# Substitutions in a minibinder against an EfeO-type cupredoxin-like protein

The binder covers a patch of β-strands and neighbouring loops on its target, an EfeO-type cupredoxin-like domain-containing protein from Actinoplanes. This surface offers an exposed strand edge and hydrophobic side chains bordered by charged ones.

Target sequence: MKRADIAFAAVGMVLLAGCSQASAAHAVTGCSSAAPGTVTVTAAVLDGRADPAPHRVAVPLGGTVQVQISADRVRQVHIHGYDLEYDAAPGTPGCVSFTADRAGLFDVEAHPDTLLVQLEVR

Starting binder, 65 residues: DPNLLELPPDFDFDDFWRQFPEMEQVPGYSYYIDDSGKIQVEFYSPEKRAELAPYFNEYRRRKGQ

Predicted starting complex, target first:
């Protein structure tokens, strides 16, 4: 008795899709691989300045966001509006993933007073 | 809350930033829709409130809000 086999044809195609290549674990130190459809935000605070310069990132309301912040000194990162605070340190980027379930405009800030990114959730 | 400013529910941020482009990416404030559906601007310090709140108040004055 052999059946279960009809679905096997699709399995081969999944492997060919190479979805695992998007799971660059070394590219996201301290972050899990992002699910498809996640808005990924990467920024750095270097010598007290944002790199790249501050910019706005659009996020769908209810969407998943992954924020990775690199720093040249230990810095506390604050995602306003979601009350997420975490550290970033040299060689240990700060990383958080969350569901953007509040509409608005929210600063990602490295304390003290360094704006990195604005998340526009709508 | 001394660092919150409530805005009318029909406040048009796109028009606000069109009239005050310098407010589009200035550090020191966020806004959000709270659990009751109200628009809240949060300033990060009293100094930022003093600097930035006047832009919101002037826009509201121009619009009769």

Initially, the binder's second strand pairs with that edge, with backbone hydrogen bonds from Tyr31 to target Leu105 and from Ile33 to target Ala103. All structures and binding changes described here are computational predictions rather than experimental observations. Each variant is made from the running best, at first the starting design, and its substitutions carry forward only if it ranks higher.

## 1. Y44E

Y44E ranks lower than the starting design. Binder Tyr44, in a loop, rests against target His80 and Asp107 and hydrogen-bonds to the latter. Glutamate removes the ring and would put a negative charge near that aspartate. Either could hurt, but the variant cannot be placed reliably on the target, so its contacts are unknown.

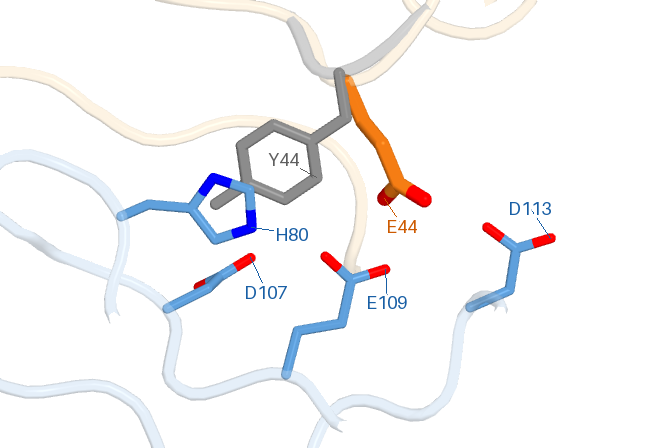
Y44E laid onto the earlier pose, with the old side chain gray, the new one orange, and target His80, Asp107, Glu109 and Asp113 blue. Each close-up shows one of several predicted models, with close polar atoms joined by dashes; the discussion ignores those that don't recur across predictions.

## 2. E24N

E24N leaves the ranking about where it was. The binder's loop glutamate only grazes target Arg56 and Gln118, whereas asparagine hydrogen-bonds to Arg56. A surface hydrogen bond competes with water, which may explain why it adds little. Glu24 stays.

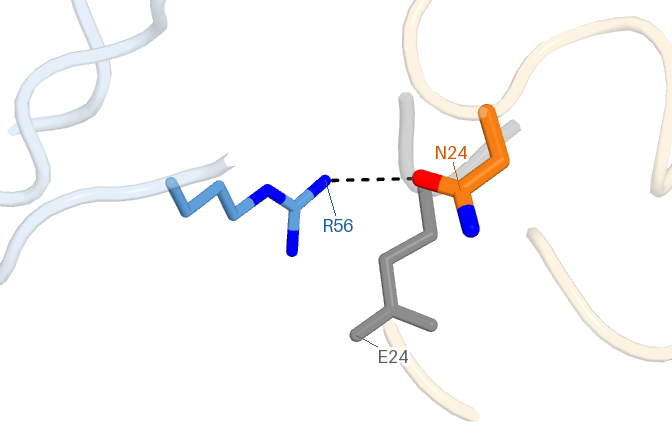
E24N beside target Arg56.

## 3. Q25R, V26I and Y44G

Together, Q25R, V26I and Y44G rank lower. Among these binder loop residues, Gln25 brushes target Pro54, His55, Leu115 and Gln118, Val26 makes no consistent contact, and Tyr44 engages target His80 and Asp107. The variant's binding geometry is uncertain. Losing the tyrosine is a plausible cause, given Y44E, but the other substitutions may contribute.

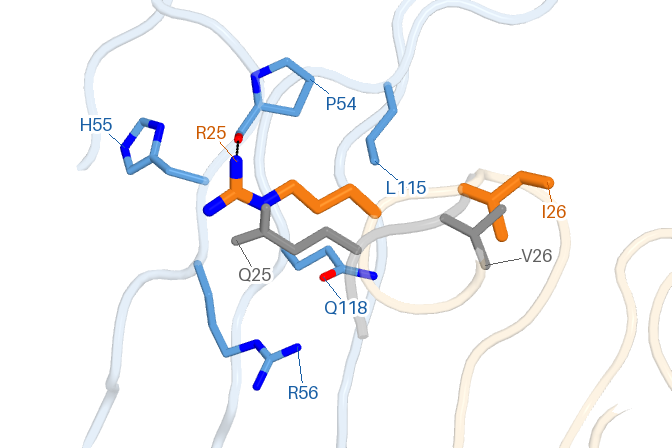
Q25R and V26I with target Pro54, His55, Arg56, Leu115 and Gln118.

## 4. Y44L

With Y44L, the design ranks lower and has no dependable placement. Leucine is hydrophobic and uncharged, so repulsion cannot be the whole story at this binder position. The site by target His80 and Asp107 probably favors tyrosine's flat ring, its hydrogen-bonding hydroxyl, or both.

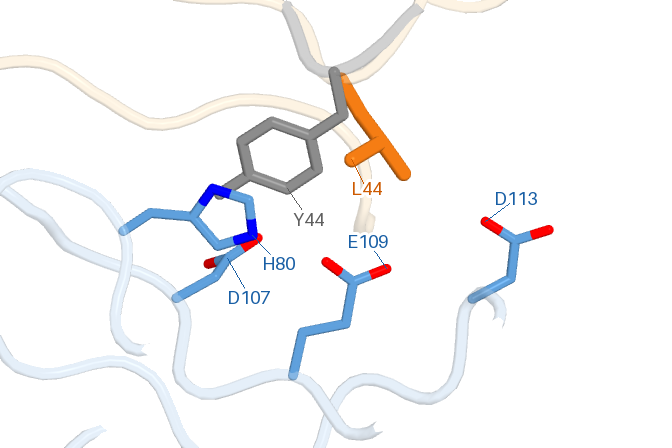
Y44L laid onto the earlier pose, near target His80, Asp107, Glu109 and Asp113.

## 5. Q19E, Q25F and S30T

The variant carrying Q19E, Q25F and S30T ranks higher and becomes the running best. Where binder Gln25 made only glancing contact, Phe25 settles against target Pro54, His55, Arg56, Leu115 and Gln118. Next door, binder Glu24 gains a salt bridge to target Arg56.

On the binder's second strand, Thr30 keeps serine's contact with target Phe106 but loses its hydrogen bond to the target Asp107 backbone. Position 19, in the first helix, has no lasting contact before or after. Burying the new aromatic ring is the likeliest benefit, although this variant does not isolate it.

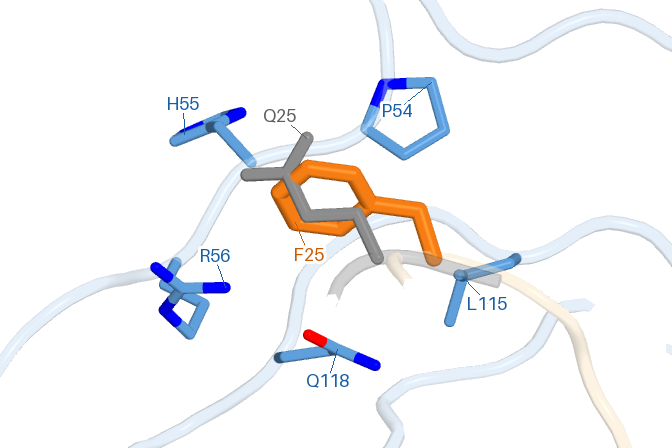
Q25F among target Pro54, His55, Arg56, Leu115 and Gln118.

## 6. E24N

On the new running best, E24N ranks about the same and is not kept. This time binder Asn24 trades a salt bridge with target Arg56 for a hydrogen bond. A neutral polar partner apparently serves about as well as a charged one.

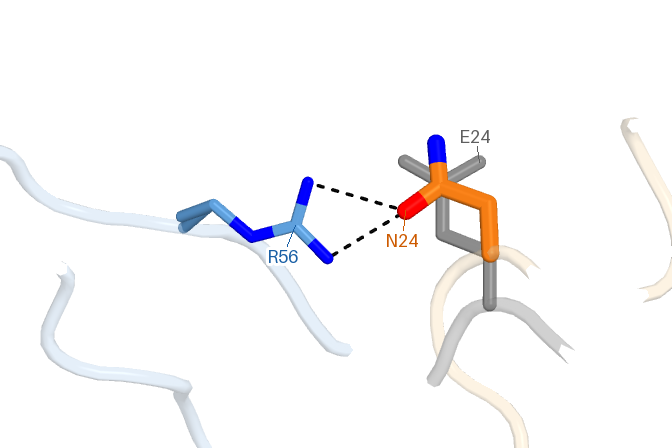
E24N and target Arg56 in close-up.

## 7. Y31H

Y31H ranks lower. Binder His31 preserves the backbone hydrogen bond and packing with target Leu105, but loses tyrosine's contact with target Gly104. Elsewhere, binder Glu24 gains packing against target Arg56, and binder Thr30 a hydrogen bond to the target Asp107 backbone, without making up the difference. The smaller, more polar ring may cover the strand less well.

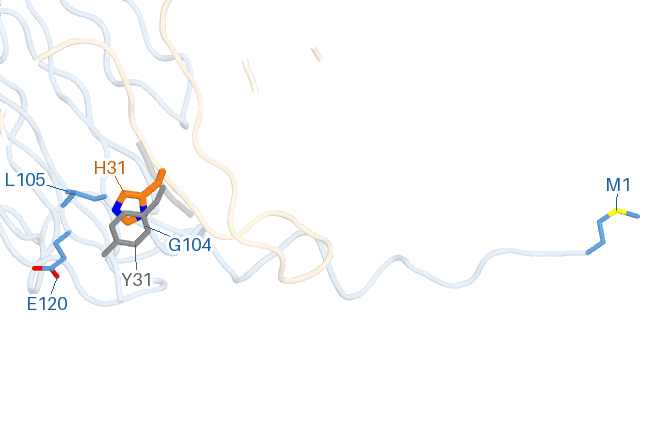
Y31H with target Met1, Gly104, Leu105 and Glu120.

## 8. D10V

D10V makes no real difference to the ranking, so Asp10 stays. Neither side chain at this binder loop position holds a contact with the target, consistent with indifference to a considerable change in chemistry.

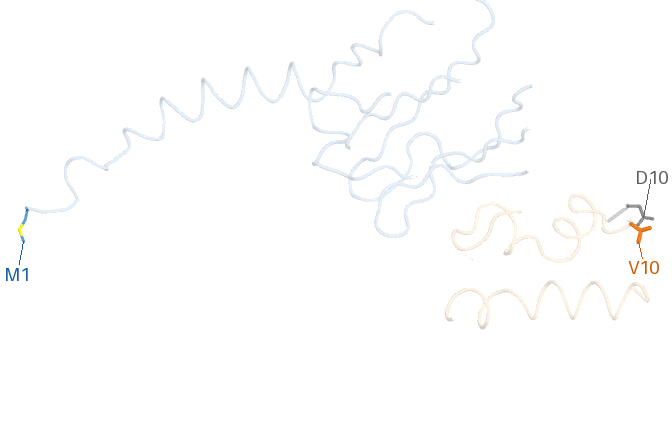
D10V shown with target Met1.

## 9. W17Y

The W17Y variant ranks lower. Trp17, on the binder's first helix, lies against target Arg56 and Leu105, while the tyrosine version yields no trustworthy arrangement of the complex. A broad indole can cover an arginine and a leucine together, which a smaller ring may be unable to do.

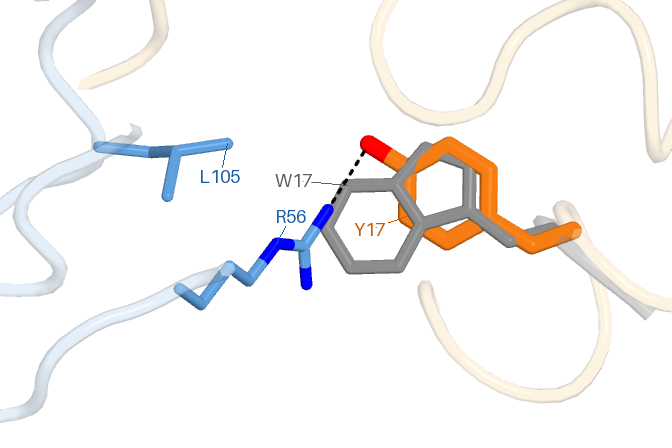
W17Y next to target Arg56 and Leu105.

## 10. I33R

I33R ranks lower than the running best. The binder strand keeps its backbone hydrogen bond to target Ala103, but loses isoleucine's packing against that residue. A β-branched hydrophobic side chain probably suits both the strand and the alanine better than flexible, charged arginine.

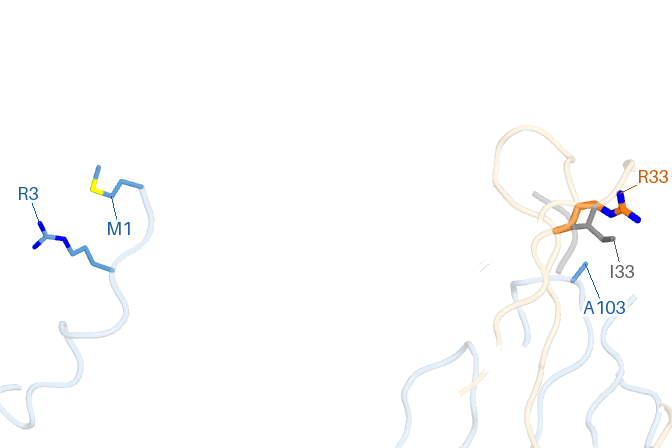
I33R with target Met1, Arg3 and Ala103.

## 11. F13D, F25N and Y44K

Combining F13D, F25N and Y44K gives a variant that ranks far lower. It strips the binder of the rings facing the target's Pro54 patch and its His80 and Asp107, and no reliable complex emerges. Binder Phe13 has no persistent target contact, though aspartate there could disturb the first helix. The loss cannot be assigned to any one substitution.

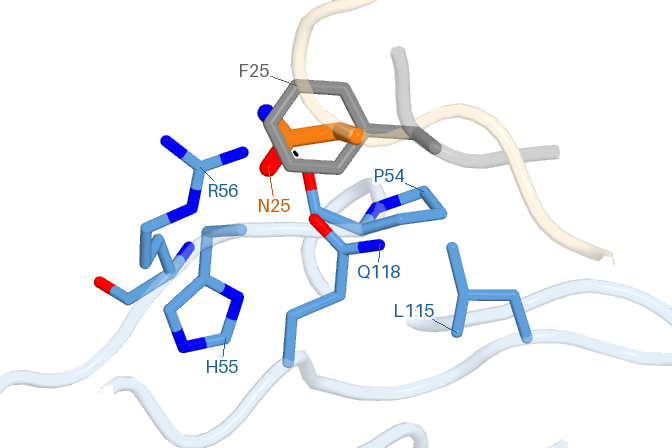
F25N with target Pro54, His55, Arg56, Leu115 and Gln118.

## 12. Y32T

Y32T ranks higher and is carried forward. On the binder's pairing strand, Tyr32 contacts target Arg102 and Phe106, while Thr32 retains only Phe106. The contacts alone do not explain the gain. Perhaps a smaller side chain lets the strands fit together more comfortably.

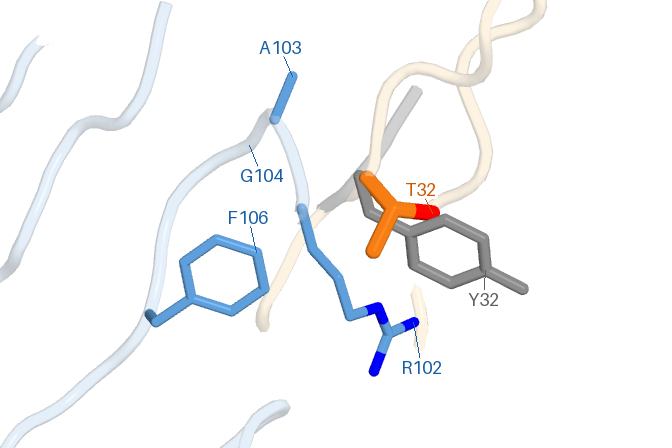
Y32T alongside target Arg102, Ala103, Gly104 and Phe106.

## 13. W17F

With W17F, the design ranks far lower. Binder Phe17 merely skims target Arg56 and loses tryptophan's contact with target Leu105. Taken with W17Y, this suggests that aromatic character is insufficient and that the indole's size and shape matter.

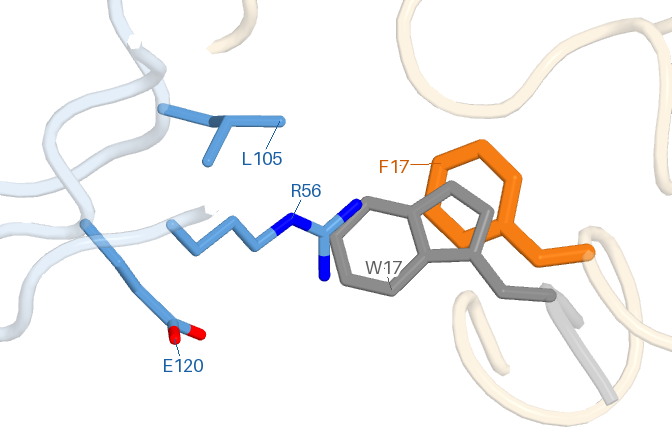
W17F near target Arg56, Leu105 and Glu120.

## 14. F25S

F25S ranks far lower. In the running best, binder Phe25 sits against target Pro54, His55, Arg56 and Gln118, whereas serine makes only faint contact with target Pro54, Leu115 and Gln118. A new contact between binder Tyr29 and target Leu105 does not compensate. This single substitution supports the idea that the patch needs a large nonpolar group to cover it.

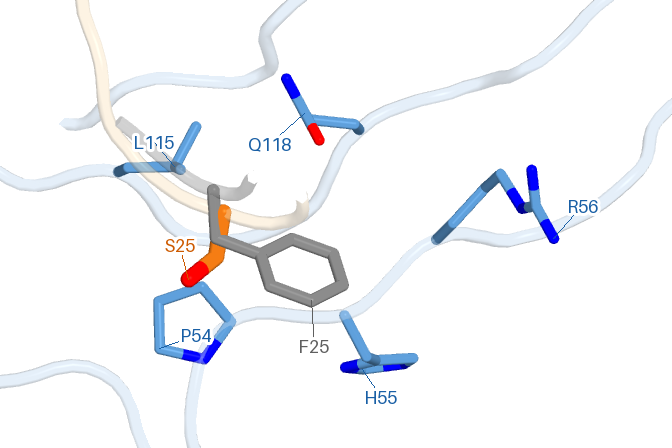
F25S amid target Pro54, His55, Arg56, Leu115 and Gln118.

## 15. P27A

P27A ranks far higher, giving a new running best. The binder's loop proline lightly brushes target Asp107 and Leu115, while alanine fits against target Asp113. Other contacts appear too: binder Glu24 makes a backbone hydrogen bond to target Gln118, binder Phe25 regains target Leu115, and binder Tyr44 reaches target Glu109. Proline restricts backbone geometry, so removing it may let the loop relax and seat the wider interface better.

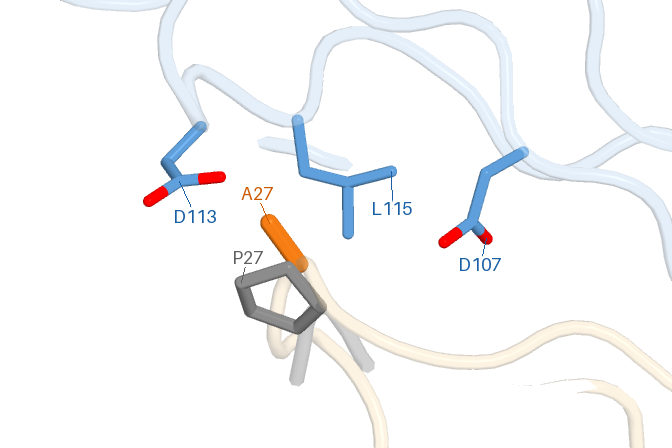
P27A with target Asp107, Asp113 and Leu115.

## 16. E24S, A27L and Y31F

As a set, E24S, A27L and Y31F rank lower. Binder Ser24 loses the salt bridge but has backbone hydrogen bonds to target Arg56 and Gln118. Binder Leu27 extends beyond target Asp113 to Asp107, Glu109, Thr114 and Leu115, and binder Phe31 keeps tyrosine's contacts.

Meanwhile, binder Tyr44 loses target Glu109, and Lys48, in the binder's second helix, loses a salt bridge to target Asp113. Leucine may crowd this acidic patch and shield it from water, though its effect is not isolated. Touching more of the target does not guarantee better predicted binding.

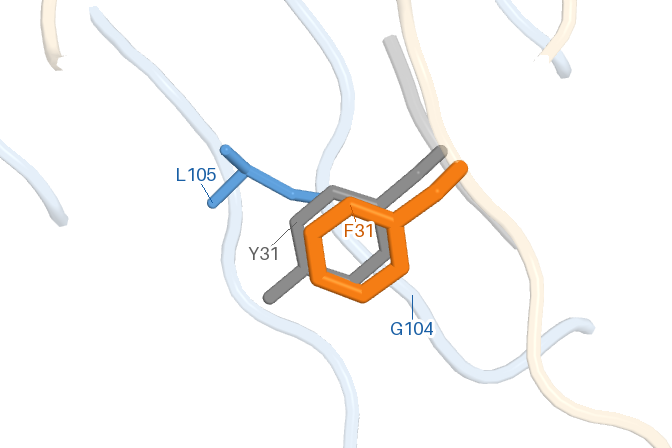
Y31F beside target Gly104 and Leu105.

## 17. T32S

The T32S variant ranks higher and takes over as the running best. Binder Ser32 keeps threonine's contact with target Phe106 and adds a hydrogen bond to target Arg102. Dropping the methyl group may free the hydroxyl to turn toward the arginine, and it continues the trend toward smaller side chains seen with Y32T.

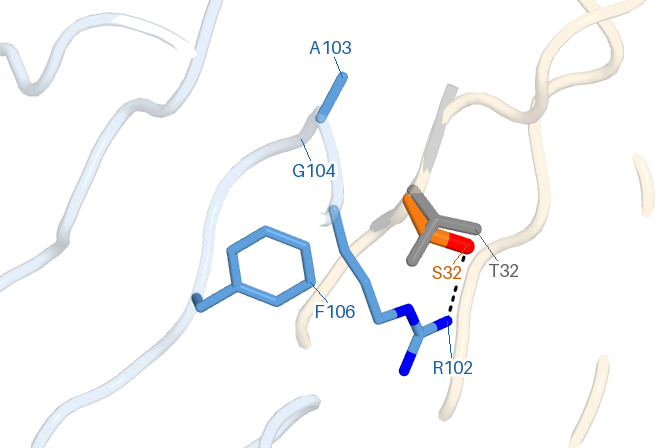
T32S alongside target Arg102, Ala103, Gly104 and Phe106.

## 18. E24A, T30S and I33V

E24A, T30S and I33V together rank far lower. Binder Ala24 retains the backbone hydrogen bond to target Gln118 but gives up the packing and salt bridge with target Arg56. Binder Thr30 by now touches target His80 and hydrogen-bonds to the backbone of target Leu105 and Phe106, whereas serine simply rests against Phe106. Binder Val33 preserves the backbone pairing with target Ala103.

Contacts from binder Ala27 to target Asp113 and from binder Tyr44 to target Glu109 also disappear. The interface seems to shift broadly, with no single cause identifiable.

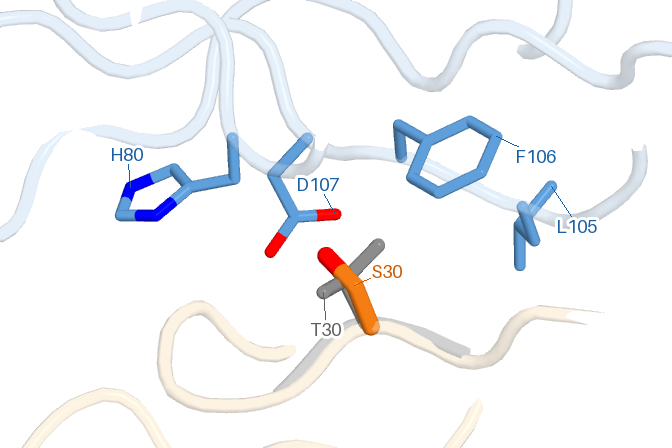
T30S with target His80, Leu105, Phe106 and Asp107.

## 19. E24D, T30S and Y31F

With E24D, T30S and Y31F, the design ranks far lower. Binder Asp24 keeps the salt bridge to target Arg56 but loses the packing there and the backbone hydrogen bond to target Gln118. Binder Ser30 exchanges threonine's interactions for contact with target Phe106 and a hydrogen bond to the target Asp107 backbone. Binder Phe31 matches tyrosine's contacts, while binder Tyr44 again loses target Glu109.

T30S is shared with the previous variant, making it a suspect, but it is never tested alone. Even conservative substitutions can be costly in combination.

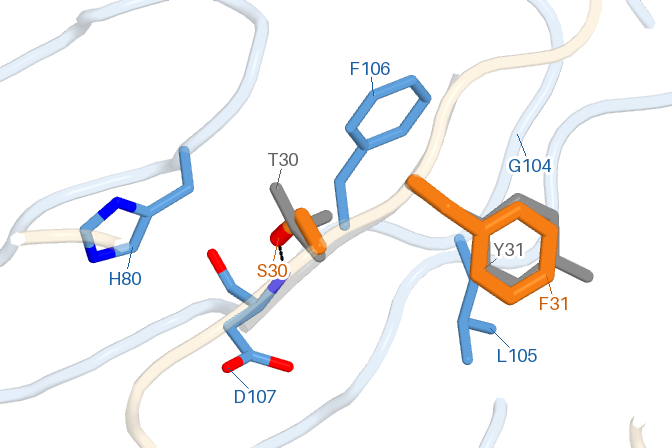
Y31F and T30S with target His80, Gly104, Leu105, Phe106 and Asp107.

## The overall best and what the target wants

The best design is variant 17, which ranks far higher than the start and has a confidently predicted interface. It carries Q19E, Q25F, P27A, S30T and Y32S.

Final sequence: DPNLLELPPDFDFDDFWREFPEMEFVAGYTYSIDDSGKIQVEFYSPEKRAELAPYFNEYRRRKGQ

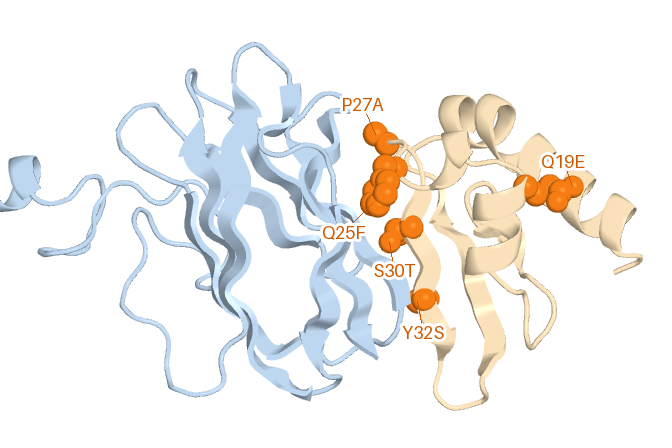
The whole final complex, with the target pale blue, the binder pale orange, and side chains that differ from the start as orange spheres.

The predictions favor a binder strand paired with the backbone of target Ala103 and Leu105, supported by well-fitted aromatic side chains. On the binder, that means tryptophan at 17 against target Arg56 and Leu105, phenylalanine at 25 over target Pro54, His55, Leu115 and Gln118, tyrosine at 31 over target Gly104 and Leu105, and tyrosine at 44 by target His80, Asp107 and Glu109.

Between these anchors, the predictions favor small binder residues: alanine at 27 beside target Asp113, and serine at 32 within hydrogen-bonding reach of target Arg102. Isoleucine is preferred to arginine at binder position 33, and threonine at 30 looks worth keeping, though that evidence comes only from combined substitutions. Binder Glu24 and Lys48 complement target Arg56 and Asp113, but asparagine does about as well at 24 in earlier designs, and position 48 is untested.

For predicted binding, the changes to avoid are shrinking or removing the aromatic anchors, restoring proline at binder position 27, and adding bulk at 32 or, less certainly, at 27.